The nanobody in this study covered a patch of strands and loops on dihydrodipicolinate reductase from Rhodobacterales, a surface where aromatic and aliphatic side chains lie beside glycines and a few charged residues. Every structure and outcome here was computed rather than measured, with each change assessed by scoring the interface of a predicted complex.

Target sequence: MCPKTNRFPPTVNAMSVPMALVLVMSLATPCWAQGTQNIRTRDEFLALVEGARLSTLGMVMRIRGDGSITGRAFGTPLRGTWDWSDTYFCSALRFGGRNHARNCQTVMVISHTLRMTEDEGRGLFTDFWLRR

Starting nanobody: QVQLVESGGGLVQPGGSLRLSCVDSRSISSTRYMNWYRQAPGKERELVAALYRDGGAMYADSVKGRFTISRDNAKNTVYLQMRDLKPEDTAVYYCNLSESLFATNAPWGQGTQVTVSS

Co-folded model of the target and the binder:
Amino acid sequence: MCPKTNRFPPTVNAMSVPMALVLVMSLATPCWAQGTQNIRTRDEFLALVEGARLSTLGMVMRIRGDGSITGRAFGTPLRGTWDWSDTYFCSALRFGGRNHARNCQTVMVISHTLRMTEDEGRGLFTDFWLRR
Amino acid sequence: QVQLVESGGGLVQPGGSLRLSCVDSRSISSTRYMNWYRQAPGKERELVAALYRDGGAMYADSVKGRFTISRDNAKNTVYLQMRDLKPEDTAVYYCNLSESLFATNAPWGQGTQVTVSS
């Protein structure tokens, strides 16, 4: 039903719900974490992407377990390599006649998209739709 | 806070030319990517052209050789020069300035309509 997370430790719960409203709600577990998941291991990542087509504006790619990436960007062939380092997806891409240097990204599932955030989570993000 | 204003669209006959402009309230000289997208009726938005900070450019195959992206840093303006326009170029055109080529979280303007019809 809801994702298993640390549910509202009393010391970190910042929600200001009146006690009477809590009793009326029958203390149902909040589901705000549903459909959101940080991907922290290579095996978790491959379970999501292997065999899938990842697409976003102007780019489509397939990520394979052998460390290769293939696809298209702006209608031109895209090739790349990737590895998993620490908790990051690290990739280097080539398309449009240019090399795009290795960048390590955090990976998060948000609803039906895979969010990759550059610079180890400090940069901008790209949401990919997954199709099998 | 960030405001992107696209302009220069219009109705043009096949084979014609238009120059689109994109003005941003932020300085464009430090922006990694300056992009143009388009969305035709009933289709998903697609990336048309990108200009890197180092001056290199990349184009979708469907527009390569016909469109040219450029910038004027003094005017904080990015241009898309479109030549030899075809009916399939009909779309709303959007610009986007980003530190990531495919960033989802950048704000979008209202766009500028380009219609190519005889």

Numbering runs sequentially along each chain and follows no antibody scheme. In the starting model, CDR2 lay against target Phe74, Phe95, Gly96, Arg98 and His100. CDR3 shared those phenylalanines and reached the target strand around Phe125, while the framework met target Leu57 and Phe74. Each mutant was made by swapping nanobody residues in the template, the best design up to that point.

## Mutant 1: S98R/F102Y

In CDR3, Ser98 grazed target Leu124, while Phe102 rested against a target patch including Met59, Phe74 and Phe95. The mutant ranked worse. It could not be placed reliably on the target, so neither the added charge nor the new hydroxyl could be singled out.

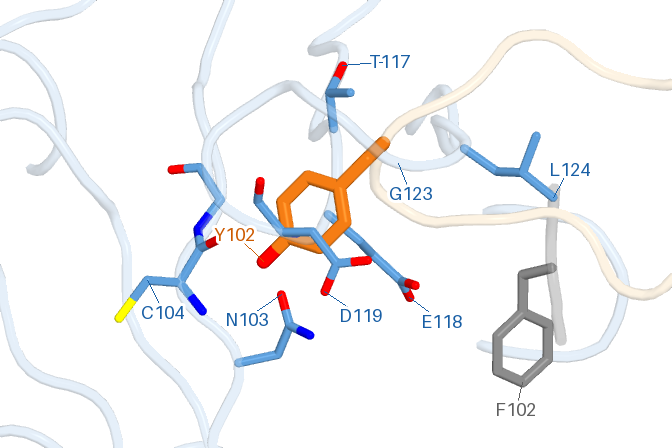
F102Y is overlaid on the template's pose near target Glu118 and Leu124, with the old side chain gray, the new one orange and target residues blue. Here and below, any dashes link polar atoms that lie close in one sampled model; the text follows the consensus of the predictions, so the two can differ.

## Mutant 2: N105V

Asn105 of CDR3 leaned on target Phe125. With valine there, computed binding went down. The pose was uncertain, but a side chain that branches next to the backbone may have suited this loop poorly.

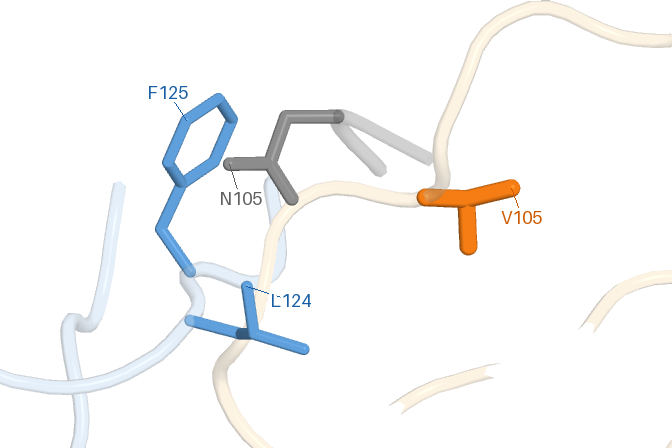
N105V is overlaid on the template's pose beside target Leu124 and Phe125.

## Mutant 3: Y33L

Tyr33 of CDR1 only brushed target His100. The swap was predicted to be tolerated, without gain, and the template stayed. Leucine made no lasting contact, suggesting that the ring had contributed little.

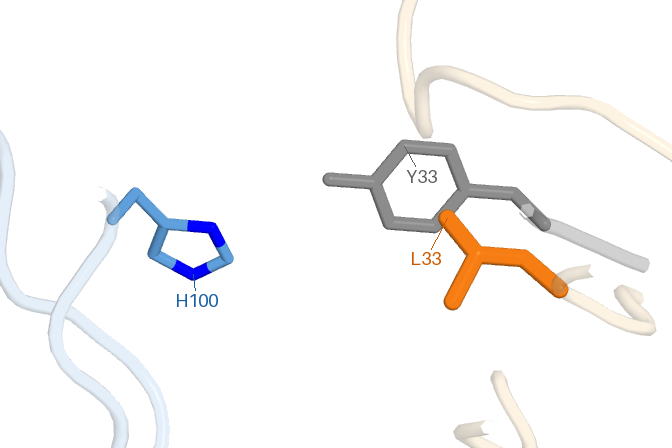
Y33L is shown with target His100.

## Mutant 4: G56F

Gly56 of CDR2 lay just within reach of target Arg98. This mutant ranked better and became the template. Phe56 settled against Arg98, although binder Phe102 lost contact with target Thr56. An aromatic ring offers arginine a broad face that glycine lacks, which probably explained the gain.

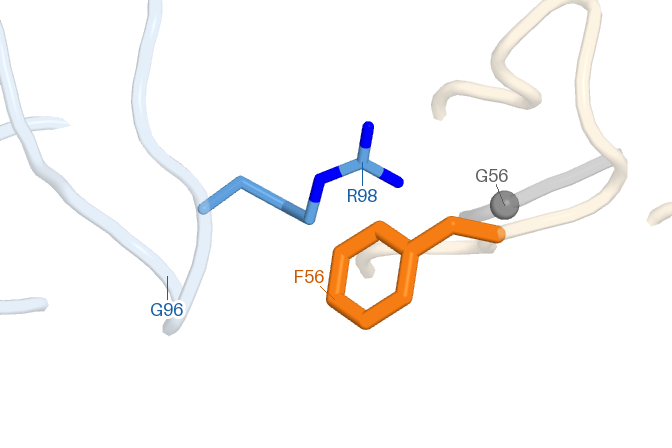
G56F is shown with target Gly96 and Arg98.

## Mutant 5: T31I/M58Y

Thr31 of CDR1 had no stable target partner, whereas Met58 of CDR2 touched target Phe74 and Phe95. The pair was expected to enhance affinity, and both swaps were kept.

Ile31 remained out of contact, while Tyr58 lay over target Gly96 and Gly97, whose exposed backbone can accommodate a flat ring. The pose also shifted. Framework Tyr37 left target Leu57 and joined binder Arg45 against target Phe74, and binder Leu47 exchanged packing on Phe74 for a backbone hydrogen bond. Binder Tyr52 lost its hydrogen bond to target His100. Tyr58 seemed the likelier cause, but neither swap was tested alone.

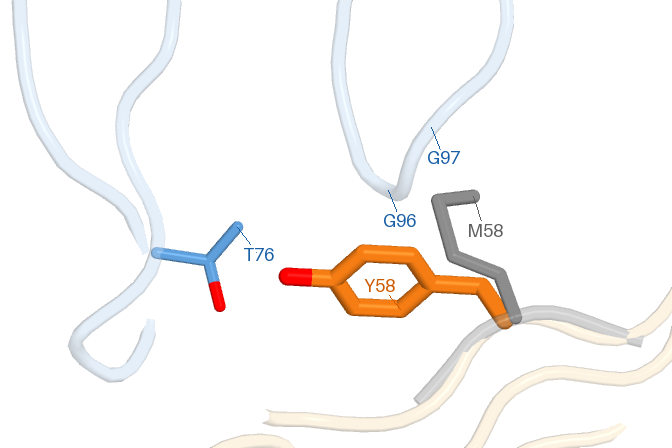
M58Y is shown with target Thr76, Gly96 and Gly97, the old binder overlaid on the new pose.

## Mutant 6: M34S/Y58F

Met34 of CDR1 made no consistent target contact, and Tyr58 covered target Gly96 and Gly97. The result was far inferior by the score. No dependable pose emerged. Position 34 usually points into a nanobody's core, so serine may have loosened the fold, though the lost tyrosine hydroxyl could also have mattered.

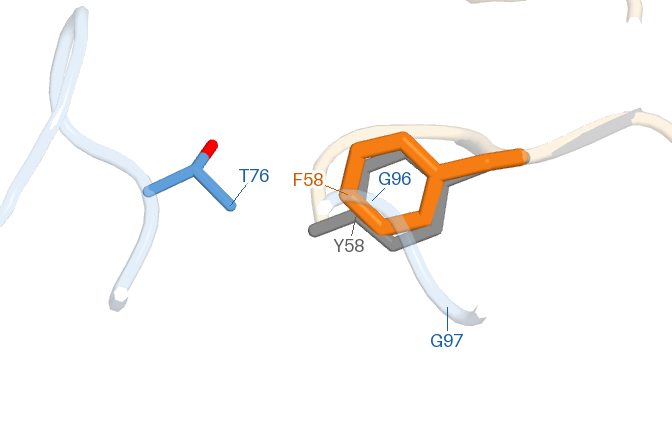
Y58F is overlaid on the template's pose near target Thr76, Gly96 and Gly97.

## Mutant 7: N105Q

Asn105 now formed a hydrogen bond to the backbone of target Phe125. Glutamine left computed binding about level and was not adopted. It rested against Phe125 instead, suggesting that the hydrogen bond was replaceable.

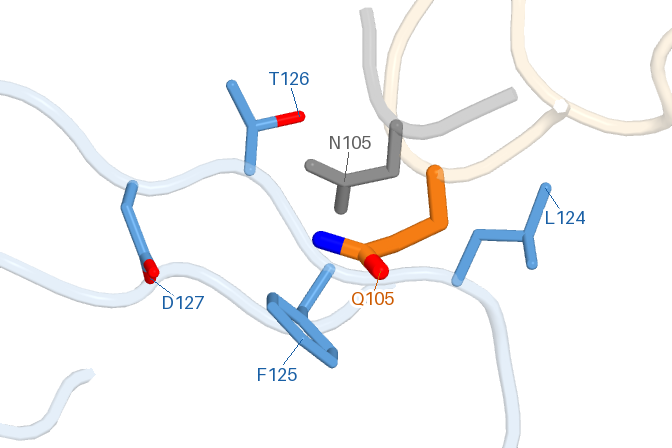
N105Q is shown along target Leu124 to Asp127.

## Mutant 8: Y52M

Tyr52 of CDR2 hydrogen-bonded to the backbone of target Phe95 and Gly96 and pressed against target Arg98 and His100. The swap was predicted to be severely damaging. The mutant had no trustworthy pose, plausibly because methionine supplies neither the hydroxyl nor the ring that engaged this target loop.

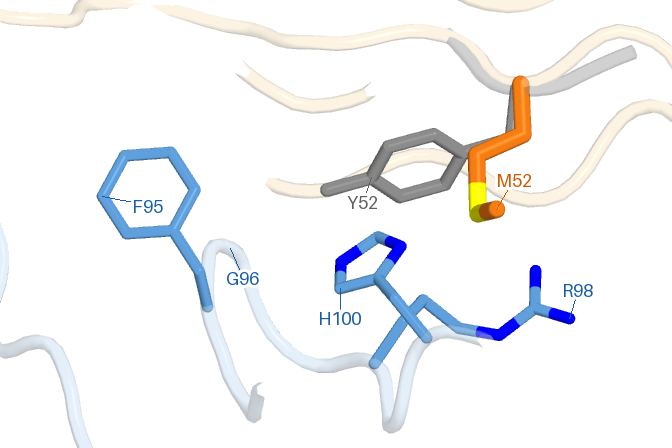
Y52M is overlaid on the template's pose among target Phe95, Gly96, Arg98 and His100.

## Mutant 9: F102T/N105S

Phe102 occupied a hydrophobic pocket of target Met59, Ala73, Leu78, Leu93 and Phe95, while Asn105 bonded to the backbone of target Phe125. Computed binding dropped sharply. The pose was unresolved. Small, polar threonine would probably fill that pocket poorly, but the serine may have shared the blame.

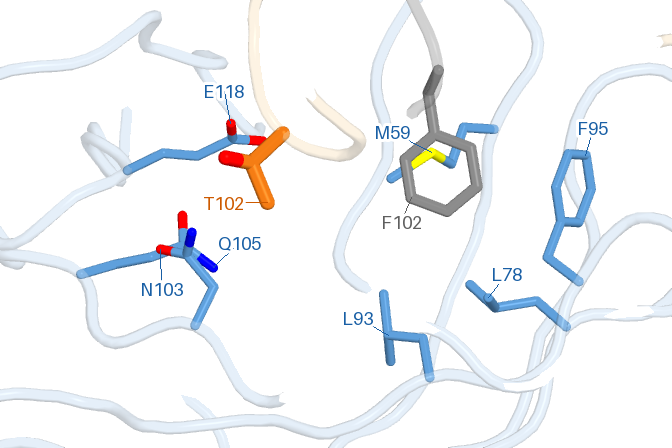
F102T is overlaid on the template's pose near target Met59, Leu78, Leu93 and Phe95.

## Mutant 10: Y58Q/F102M

Tyr58 lay on the target's glycine pair, and Phe102 sat in its hydrophobic pocket. Replacing both gave a mutant that ranked far worse. With no reliable placement, the cost could not be divided between the two sites.

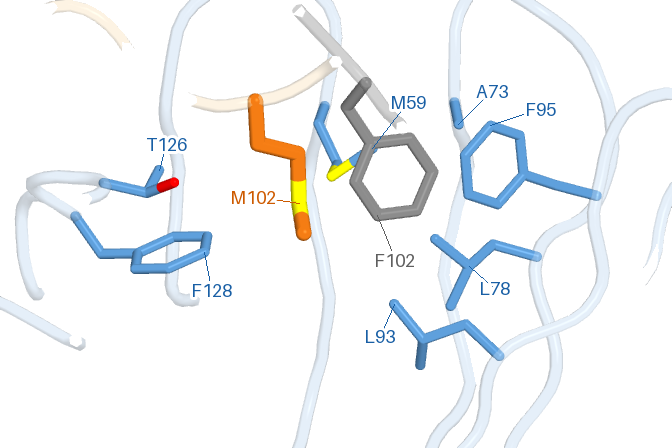
F102M is shown with target Met59, Ala73, Leu78, Leu93 and Phe95.

## Mutant 11: N105A

This swap removed the amide of Asn105, the residue bonded to the backbone of target Phe125. The mutant ranked about the same, leaving the template unchanged. Alanine scarcely reached Phe125, so this side chain apparently carried little of the interface.

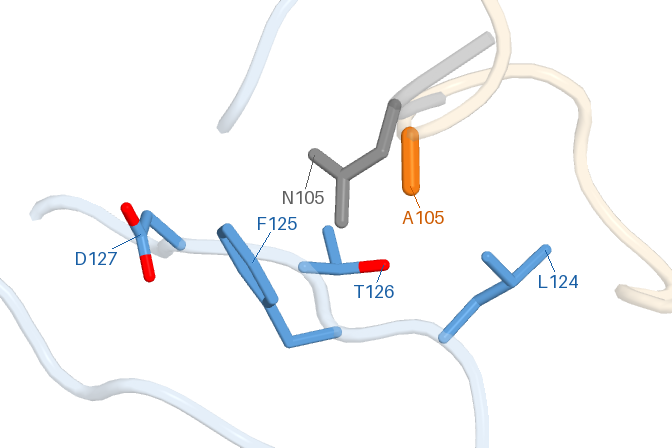
N105A is shown beside target Leu124 to Asp127.

## Mutant 12: F56L/N105S

Phe56 lay against target Gly97 and Arg98, and Asn105 held its bond to target Phe125. Together the swaps were expected to reduce affinity greatly. Leu56 touched target Gly96 instead, while Ser105 both packed against Phe125 and hydrogen-bonded to its backbone. Since serine stayed engaged, losing the ring on Arg98 was the more plausible explanation, though it was not isolated.

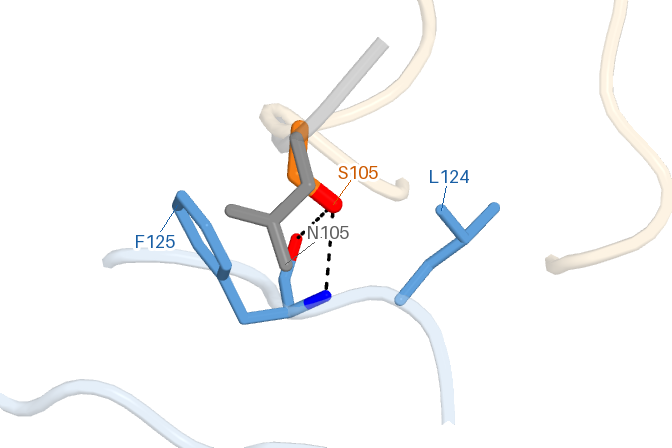
N105S is shown with target Leu124 and Phe125, the old binder overlaid on the new pose.

## Mutant 13: R32K/F102L

Arg32 of CDR1 had no persistent target contact, while Phe102 met target Met59, Ala73, Leu78, Leu93 and Phe95. The mutant was superior by the score, and both swaps entered the template. Lys32 also lacked a partner, and Leu102 retained Met59, Leu78 and Phe95. Leucine may have fitted the pocket more comfortably, but the contacts did not explain the gain or exclude a role for lysine.

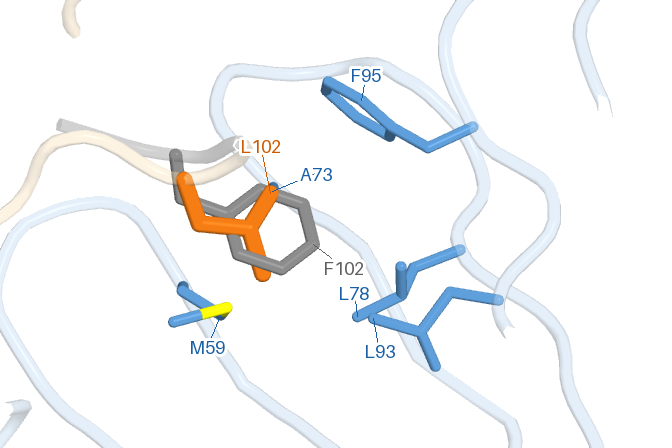
F102L is shown among target Met59, Ala73, Leu78, Leu93 and Phe95.

## Mutant 14: E99V/T104P

In CDR3, Glu99 skimmed target Leu124, and Thr104 both touched and hydrogen-bonded to target Thr126. Computed binding went down. Val99 packed against Leu124, Pro104 met target Phe74 instead of Thr126, and binder Tyr58 lost a contact with target Thr76. The missing hydrogen bond or proline's rigidity may have outweighed the new packing.

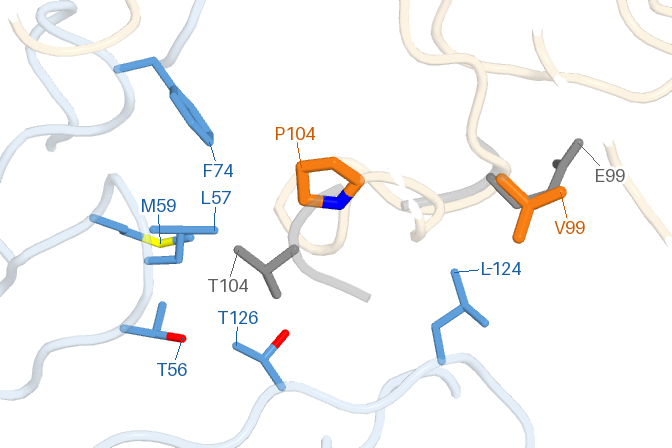
E99V/T104P is shown with target Phe74, Leu124 and Thr126.

## Mutant 15: Y59M/N105D

Tyr59 of CDR2 had no regular contact with the target, while Asn105 now rested on target Leu124 and Phe125. The combination was predicted to be highly damaging. No credible pose was found. A negative charge beside hydrophobic residues, or weaker internal support for CDR2, could have been responsible.

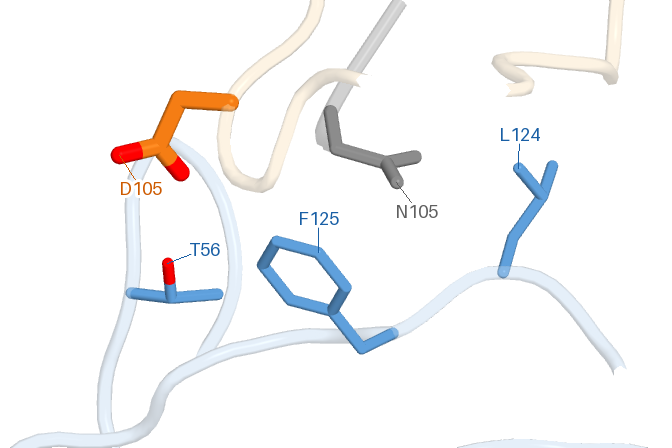
N105D is overlaid on the template's pose near target Thr56, Leu124 and Phe125.

## Mutant 16: Y58F/L102F

Tyr58 covered target Thr76, Gly96 and Gly97, and Leu102 touched target Met59, Leu78 and Phe95. This mutant ranked far worse. Phe58 lay against target Phe74, Thr76, Phe95 and Gly96. Phe102 kept only Met59 from the pocket and made a backbone hydrogen bond to target Thr126, while binder Leu101 lost target Leu93. Phe102 had served in earlier templates, and both mutants carrying Y58F fared badly, hinting that the hydroxyl helped position the interface.

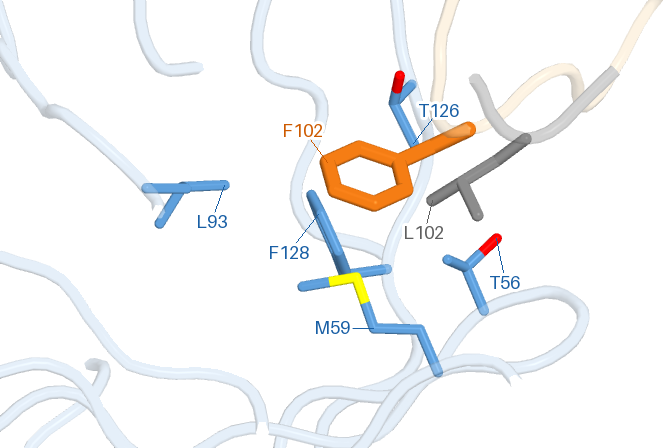
L102F is shown with target Met59, Leu93 and Thr126, the old binder overlaid on the new pose.

## Mutant 17: Y52D/S98F

Tyr52 bonded to the backbone of target Phe95 and Gly96 and lay against target Arg98 and His100, while Ser98 hardly reached target Leu124. Computed binding fell steeply. The placement was too uncertain to interpret, but short, charged aspartate probably could not replace tyrosine, and the added bulk at binder position 98 may also have hurt.

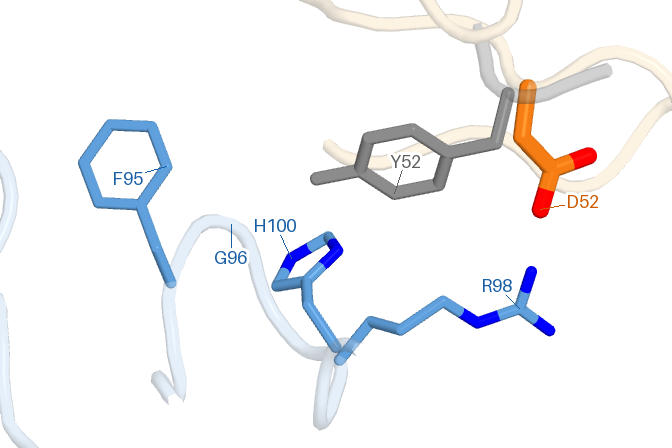
Y52D is overlaid on the template's pose beside target Phe95, Gly96, Arg98 and His100.

## The resulting design

Mutant 13 was the best overall, carrying T31I/R32K/G56F/M58Y/F102L. It ranked far better than the starting nanobody, and its interface was predicted with moderate confidence.

Final sequence: QVQLVESGGGLVQPGGSLRLSCVDSRSISSIKYMNWYRQAPGKERELVAALYRDGFAYYADSVKGRFTISRDNAKNTVYLQMRDLKPEDTAVYYCNLSESLLATNAPWGQGTQVTVSS

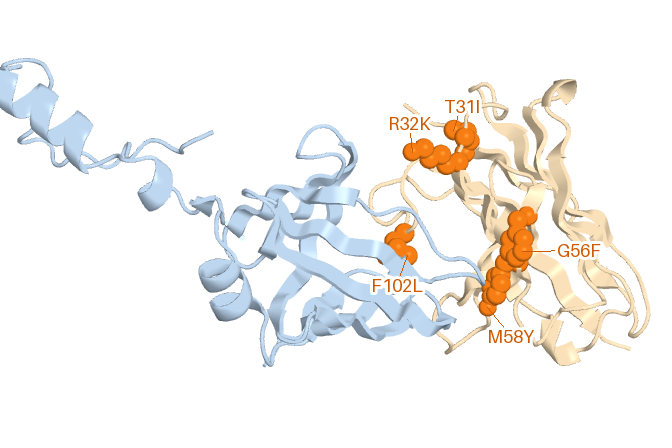
The final complex is shown with the target pale blue, the binder pale orange and side chains that differ from the start as orange spheres.

## What this target wants

The predictions favored aromatic CDR2 residues around the target loop from Phe95 to His100: Tyr52 for hydrogen bonds to its backbone, Phe56 against target Arg98, and Tyr58 over the glycines. Binder Asp54 added a salt bridge to Arg98, and framework Tyr37, Leu47 and Trp108 held target Phe74, though these were never varied.

In CDR3, the favored model placed hydrophobic Leu101 and Leu102 around target Phe95, with the small polar Ser100 and Thr104 hydrogen-bonded to target Glu118 and Thr126, respectively. Binder position 33 accepted leucine, and position 105 accepted glutamine or alanine.

Single swaps argued against methionine at binder position 52 and, in the starting pose, valine at 105. Paired swaps gave less certain warnings: the predictions disfavored designs that lost the ring at 56 or the tyrosine at 58, or that placed a bulky residue at 98, threonine or methionine at 102, proline at 104 or aspartate at 105.